# A minibinder for a Nudix hydrolase domain

The target is a Nudix hydrolase domain-containing protein from Eubacteriales.

Target sequence: MGYILDLRKTLGSRPFIMAGAGVLLINEKNEILLGKRTDNGCWDYPAGSMELGESFEECARREVLEETGLLCGKLEFFMDLSGKDTLYKYPNGDQVYLAVILYICRDFSGDMKVQENEVITQKFFALDALPENSDPLGLGLLEKVREHIKNKH

Starting binder sequence: MRKYYKDLSEKVKDKKVLRFARALLRLLKRFEENGEDVDLVYKDMQLNLRIFARRNPAFGKYDVKIIRKGNNIHIELKEK

Folding the sequences together gives this model.
Amino acid sequence: MGYILDLRKTLGSRPFIMAGAGVLLINEKNEILLGKRTDNGCWDYPAGSMELGESFEECARREVLEETGLLCGKLEFFMDLSGKDTLYKYPNGDQVYLAVILYICRDFSGDMKVQENEVITQKFFALDALPENSDPLGLGLLEKVREHIKNKH
Amino acid sequence: MRKYYKDLSEKVKDKKVLRFARALLRLLKRFEENGEDVDLVYKDMQLNLRIFARRNPAFGKYDVKIIRKGNNIHIELKEK
């Protein structure tokens, strides 16, 4: 039984702060890897909650490996995501505020393999042609990635 | 890269472990191509190894070492 599930037994559906990490995987064509999630149908980057004893970087690398089958090389810090605008309500009524670190990774390797119980399919998208259902929090995160890449050339 | 692929195939029968080892070798090749900081590459390789081993119990059948000598890094893998 995972740490978050154990915590929910005590808290019920009340909100808490979920620490986590995610990775924006960008290929040589400046395309981003997104997976279509089974639970909500959104296109999203690999990310998830930290396990007890994990650093942010360990969490990020683990989530990429689990969701995509890929290994990350160098992780570049991109931004933190926290605060009042990060409230997410799951379909079952559970609520979290996020406290996550997002990395950019350009050096990754492996044979891509979806995590079948969490991801339907994976695809690289041009940053100027993102899929419609790809901003689940409404915060424009992938637009910020696009601007970041443009400003760096 | 070809040398390391052949060596790993002869030592590793588990397909998931073999795919991991090949992915790790491809990351090392990108180090050479990009001129990455060897200290950071070594750290990243060690983290990837630790994470994979923790998530894949079959990995415990192998001795895996990431070895650094100066600016060179290579992987040694052997079934226990």

All structures and outcomes here come from computational prediction rather than measurement, and real binding may differ.

## The binder's second and third helices

Q: Trial 1 puts glutamine in place of Arg26, on the binder's helix 2. What happens?

A: The design is predicted to bind better. Arginine only grazes the target's Ser109, Gly110 and Asp111, whereas glutamine hydrogen-bonds to the backbone of Gly110. The shorter side chain seems to suit the distance to this loop. Nearby, the binder's Arg22 gains a salt bridge with the target's Asp111. Gln26 is carried forward.

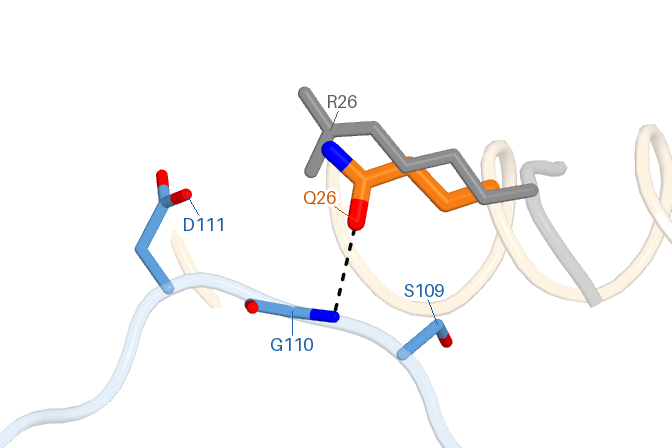
Glutamine (orange) in place of Arg26 (gray), with the target's Ser109, Gly110 and Asp111 in blue. Each close-up shows one of several predicted models, with close polar atoms joined by dashes; only those that persist from model to model count as bonds in the text.

Q: On helix 3, how does isoleucine in place of Asp44 fare in trial 2?

A: Predicted affinity increases. Aspartate forms a salt bridge with the target's Arg61 but also lies near its Glu57, a like charge. Isoleucine has neither interaction and rests against the target's Gly73 and Lys74. Nonpolar contact and relief from repulsion apparently outweigh the lost bridge. Ile44 joins the best design so far.

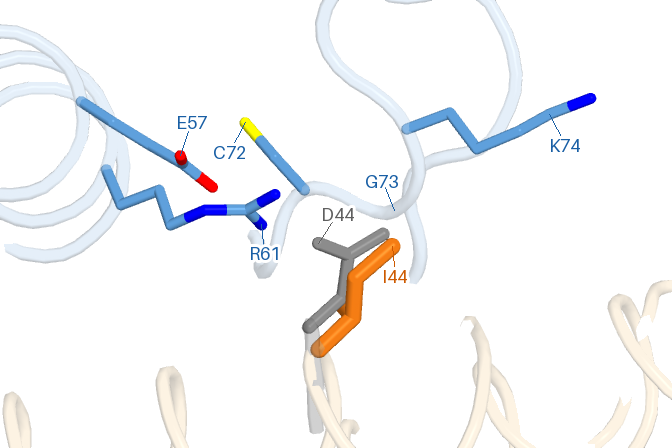
Isoleucine in place of Asp44, with the target's Glu57, Arg61, Gly73 and Lys74.

Q: Trial 3 stays on helix 3, with glutamate in place of Ile51. What follows?

A: The modelled interaction gets much weaker. Isoleucine lies against the target's Arg61 and Arg62. Glutamate might seem a natural partner for them, but it bridges to neither, loses the packing and ends up near the target's Glu54. Arginine has a hydrocarbon stem as well as a charged tip, and the stems are probably what this position uses. Ile51 stays.

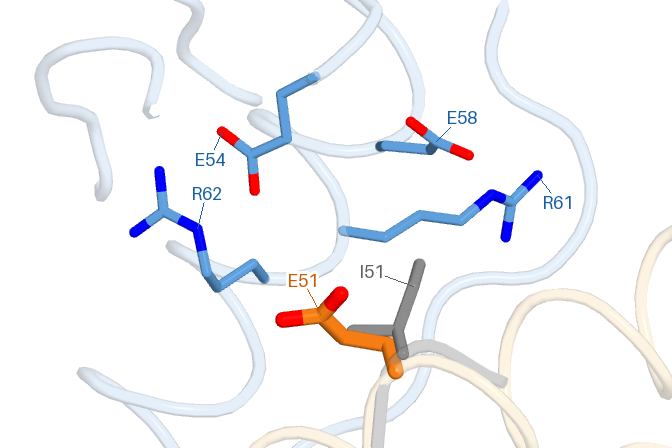
Glutamate in place of Ile51, with the target's Glu54, Glu58, Arg61 and Arg62.

## Charged and polar positions across the interface

Q: Trial 4 combines glutamate in place of Arg22, aspartate in place of Ala23 and lysine in place of Arg30. How does helix 2 take them?

A: The design ranks far worse and cannot be placed reliably on the target. Before these mutations, Arg22 pairs with the target's Asp111, and Ala23 sits against its Leu71 with a backbone hydrogen bond to Ser109. Arg30 engages the target's Glu28, Asp107 and Phe108 backbone. New acids beside an aspartate and a leucine could both be costly, but no mutation can be singled out. None is kept.

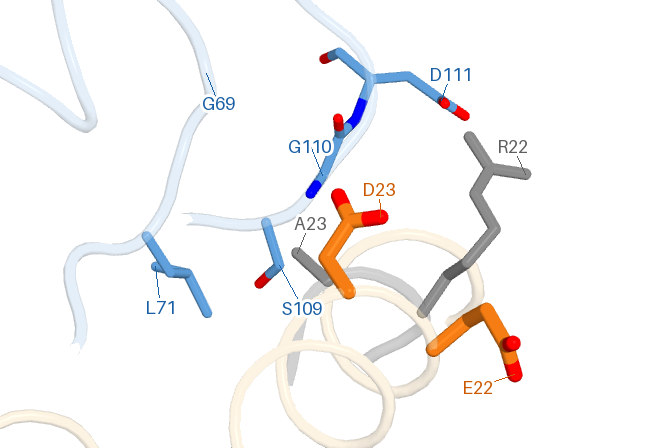
Aspartate in place of Ala23 and glutamate in place of Arg22, overlaid on the earlier pose by the target's Leu71, Ser109 and Asp111.

Q: What comes of trial 5, with glutamate in place of Arg30, arginine in place of Glu36 and histidine in place of Arg55?

A: Predicted affinity decreases sharply, and the binder's position becomes uncertain. The original residues, on helix 2, the following loop and helix 3, form salt bridges with the target's Glu28, Lys74 and Glu66, respectively. Reversing two charges and largely removing the third plausibly upsets that pairing, though the blame cannot be divided here. The set is dropped.

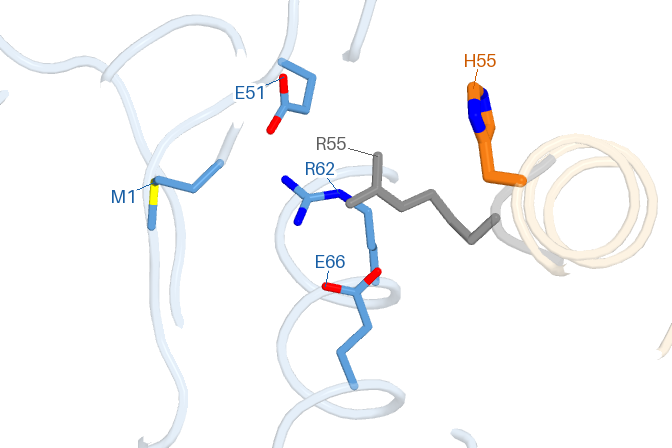
Histidine in place of Arg55, overlaid on the earlier pose near the target's Glu51, Arg62 and Glu66.

Q: And trial 6, with serine in place of Arg30, aspartate in place of Asn48 and tryptophan in place of Phe52?

A: This design is predicted to bind far worse, with no dependable arrangement on the target. Serine is probably too short for Arg30's partners. On helix 3, Asn48 touches the target's Leu71 and hydrogen-bonds to its Cys72 backbone, while Phe52 meets its Leu65. Aspartate lacks asparagine's hydrogen-bond donor, and tryptophan needs more room. Any of these could matter, and all are discarded.

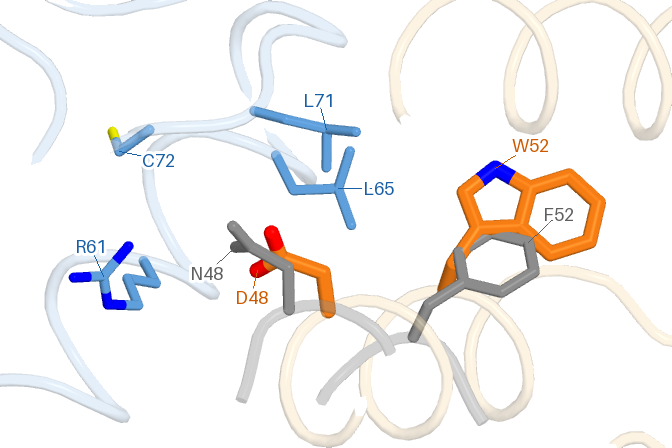
Aspartate in place of Asn48 and tryptophan in place of Phe52, with the target's Arg61, Leu65, Leu71 and Cys72.

Q: Trial 7 tries isoleucine in place of Arg55, on helix 3. What does that do?

A: Predicted affinity is about the same. Arginine bridges to the target's Glu66 but lies against its like-charged Arg62. Isoleucine settles against the target's Arg62, Leu65 and Glu66, while the binder's Arg54 gains a salt bridge with the target's Glu54 and comes near Arg62. Gains and losses seem to cancel, so the Glu66 bridge looks replaceable. Arg55 remains.

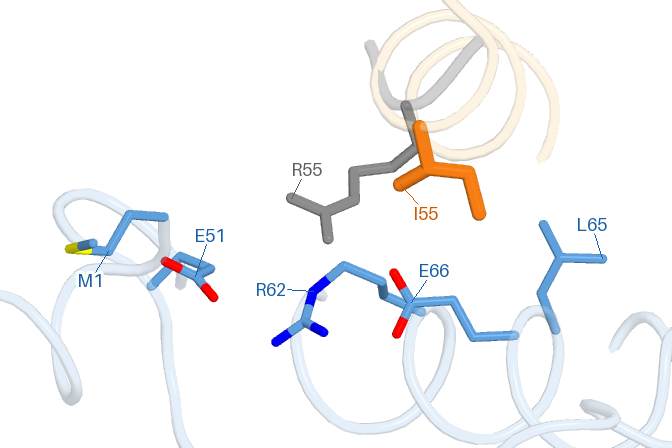
Isoleucine in place of Arg55, with the target's Arg62, Leu65 and Glu66.

Q: How does methionine in place of Asn48 do in trial 8?

A: It ranks far worse, and no trustworthy pose emerges. Methionine could in principle pack against the target's Leu71, but it cannot reproduce asparagine's hydrogen bond to the Cys72 backbone. Together with trial 6, this suggests that the site wants a compact, neutral amide. Asn48 is retained.

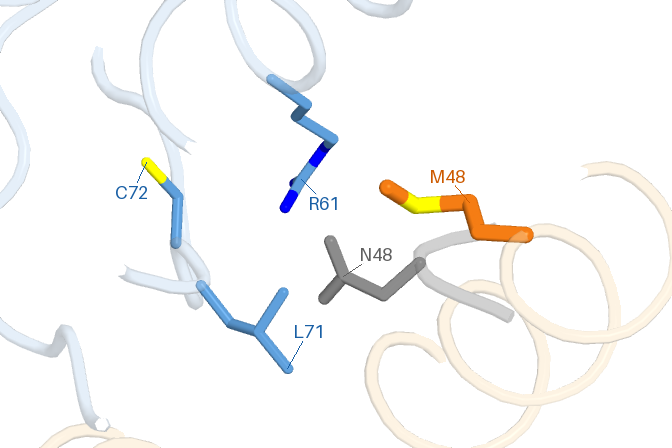
Methionine in place of Asn48, overlaid on the earlier pose beside the target's Arg61, Leu71 and Cys72.

Q: Trial 9 takes histidine in place of Arg55 on its own. What is the result?

A: The modelled interaction gets much weaker, leaving the binder without a reliable placement. This mutation alone could therefore account for trial 5. Losing the bridge to the target's Glu66 is not a sufficient explanation, since isoleucine loses it too. Perhaps a polar ring can supply neither arginine's reach nor isoleucine's packing, but the contacts do not settle this. Arg55 stays.

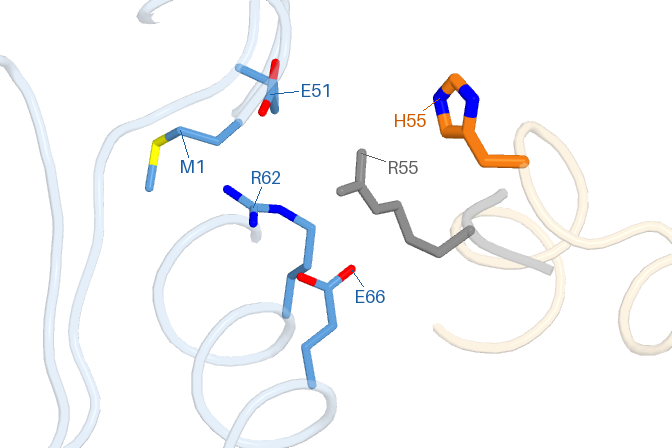
Histidine alone in place of Arg55, overlaid on the earlier pose with the target's Glu51, Arg62 and Glu66.

Q: Back on helix 2, what about tyrosine in place of Arg30 in trial 10?

A: Predicted affinity decreases steeply, and the pose is again uncertain. Arginine bridges to the target's Glu28, leans on Asp107 and hydrogen-bonds to the Phe108 backbone. A rigid, neutral ring probably cannot serve this acidic patch in the same way. Every design lacking Arg30 ranks far worse, although only this trial changes it alone. The arginine is kept.

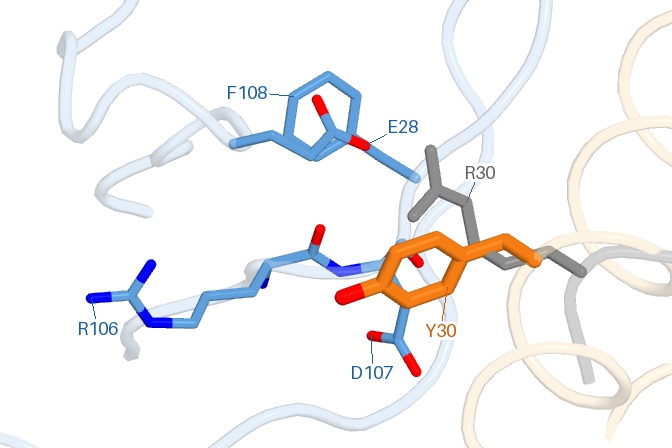
Tyrosine in place of Arg30, overlaid on the earlier pose among the target's Glu28, Arg106, Asp107 and Phe108.

## Around the target's Lys74 and Asp107, and the margins

Q: Trial 11 brings histidine in place of Phe31, lysine in place of Asn34 and glutamate in place of Leu47. How do they fare together?

A: The design is predicted to bind better. On helix 2, Phe31 contacts just the target's Gly73, whereas histidine also reaches Lys74 and Asp107 and hydrogen-bonds to the Lys74 backbone. Asn34 has no lasting contact, but lysine forms a salt bridge with the target's Asp107, as the binder's Arg30 now does too.

On helix 3, Leu47 lies against the target's Glu57 and Arg61. Glutamate keeps the Arg61 contact and meets the like-charged Glu58. The new polar bonds may explain the gain, but no mutation is tested separately. All three enter the best design so far.

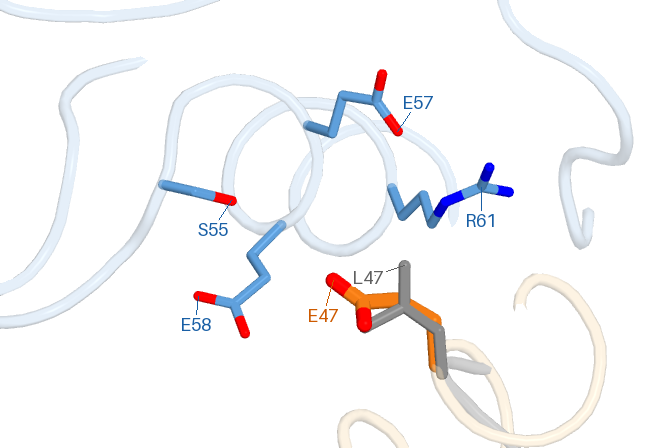
Glutamate in place of Leu47, with the target's Glu57, Glu58 and Arg61.

Q: Helix 3's Leu40 rests on the target's Lys74. What does glutamate in place of Leu40 do in trial 12?

A: The design ranks worse. Glutamate keeps the contact and adds a salt bridge with Lys74. However, the binder's Leu27, Arg30 and His31 lose contacts with the target's Phe108, Arg106 and Gly73, respectively, while helix 3 gains some packing. The new bridge may add little because the binder's Glu36 already pairs with that lysine. Leu40 stays.

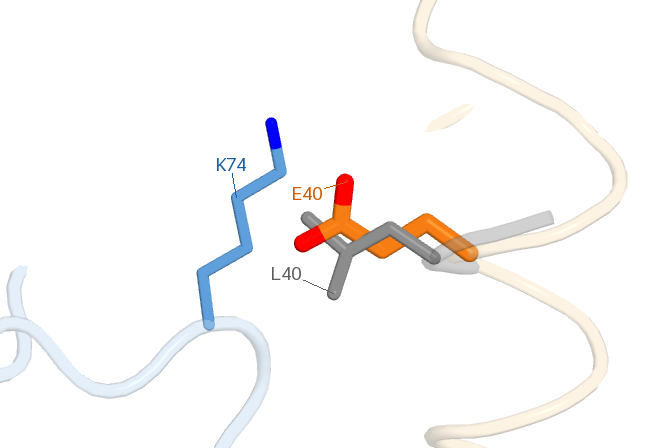
Glutamate in place of Leu40, beside the target's Lys74.

Q: Does alanine in place of Val38, on helix 3, matter in trial 13?

A: The modelled interaction is essentially unchanged. Neither residue makes sustained contact with the target, which probably explains the indifference. Val38 is left as it is.

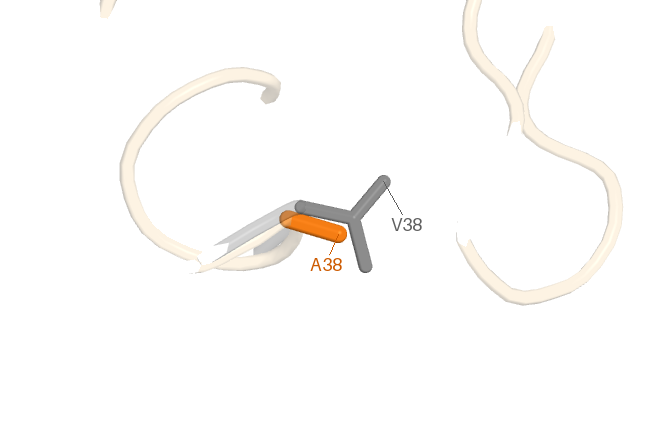
Alanine in place of Val38, with no target residue near enough to draw.

Q: What does trial 14 show, with lysine in place of Arg22 on helix 2?

A: It ranks about the same. Arg22's earlier bridge to the target's Asp111 is absent from the best design so far, and lysine finds no steady partner either. The swap preserves the charge at what now looks like a peripheral position. Arg22 remains.

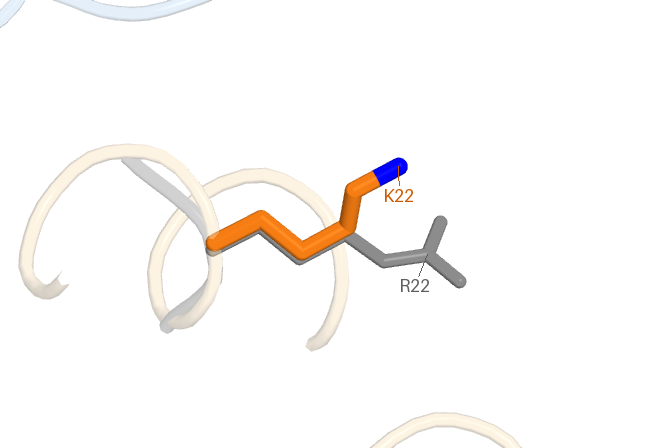
Lysine in place of Arg22, with no target residue close enough to show.

## The faces toward the target's Leu71 and Arg62

Q: Trial 15 alters helix 2 with phenylalanine in place of Leu24, histidine in place of Gln26 and isoleucine in place of Leu27. What happens?

A: The design is predicted to bind much worse. Phenylalanine only brushes the target's Leu71, where leucine packs. Histidine loses the hydrogen bond to the target's Gly110 and merely skims Ser109. Isoleucine keeps the target's Cys72 and Ser109 but trades Gly73 and Phe108 for Leu71. The binder's Ala23 also loses its backbone hydrogen bond, and Arg30 its bridge to the target's Glu28. The combined shape changes seem to unseat the helix, and none is adopted.

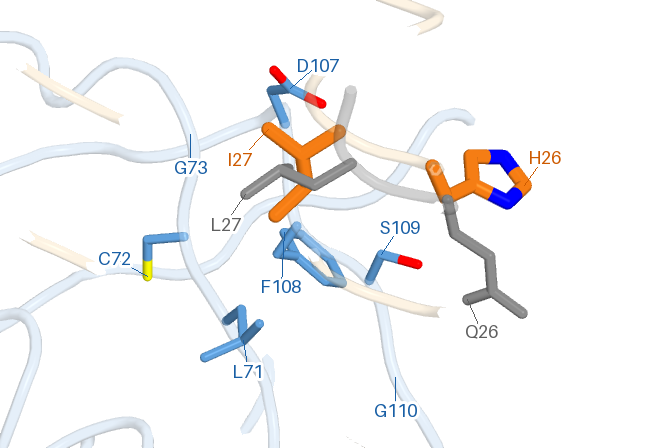
Isoleucine in place of Leu27 and histidine in place of Gln26, with the target's Leu71, Cys72, Phe108, Ser109 and Gly110.

Q: How does trial 16 turn out, with phenylalanine in place of Tyr5, alanine in place of Leu49 and serine in place of Arg55?

A: Predicted affinity decreases greatly. Serine gives up arginine's contacts with the target's Arg62 and Glu66 and hardly reaches Leu65. Positions 5, on helix 1, and 49, on helix 3, have no steady target contact before or after. Serine's small size is the visible suspect, but the other mutations could disturb the binder's own fold. All are left behind.

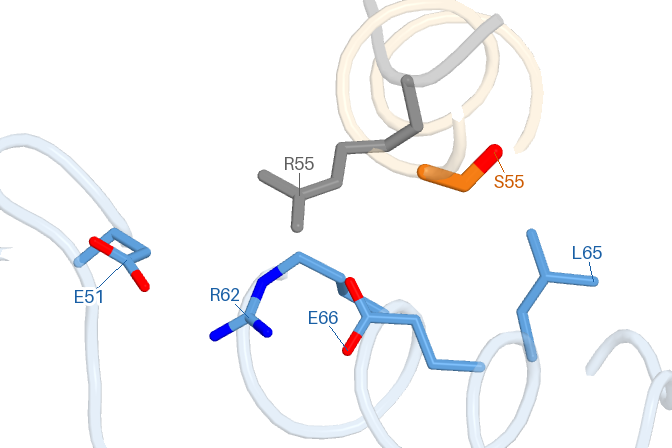
Serine in place of Arg55, with the target's Arg62, Leu65 and Glu66.

## The whole interface

The best design overall comes from trial 11 and carries Gln26, His31, Lys34, Ile44 and Glu47. It ranks far better than the start, and its interface is predicted with confidence.

Final binder sequence: MRKYYKDLSEKVKDKKVLRFARALLQLLKRHEEKGEDVDLVYKIMQENLRIFARRNPAFGKYDVKIIRKGNNIHIELKEK

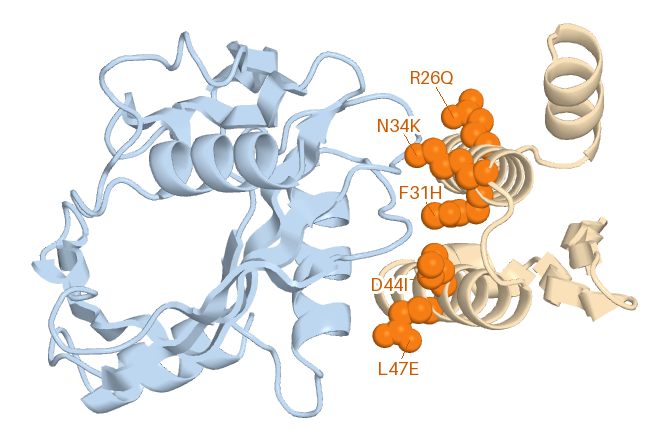
The final complex, with the target pale blue, the binder pale orange and the side chains that differ from the start as orange spheres.

The predictions favor a binder that covers the target's Leu71 to Lys74 stretch with well-fitted nonpolar side chains: Phe20, Ala23, Leu24 and Leu27 from helix 2, and Leu40 and Ile44 from helix 3. Ile51 extends that packing over the target's Arg61 and Arg62.

They also favor polar side chains that reach the target's loop backbone, with Gln26 at Gly110, Asn48 at Cys72 and, on less direct evidence, His31 at Lys74. Arg30, joined by Lys34, supplies positive charge to the target's Glu28 and Asp107 patch. The binder's Glu36 and Arg50 pair with the target's Lys74 and Glu58, and position 55 accepts arginine or isoleucine.

The predictions argue against glutamate at binder positions 40 or 51, histidine at 55, and giving up Arg30 or Asn48. Throughout, a nearby opposite charge is not reason enough to replace a side chain that already packs well.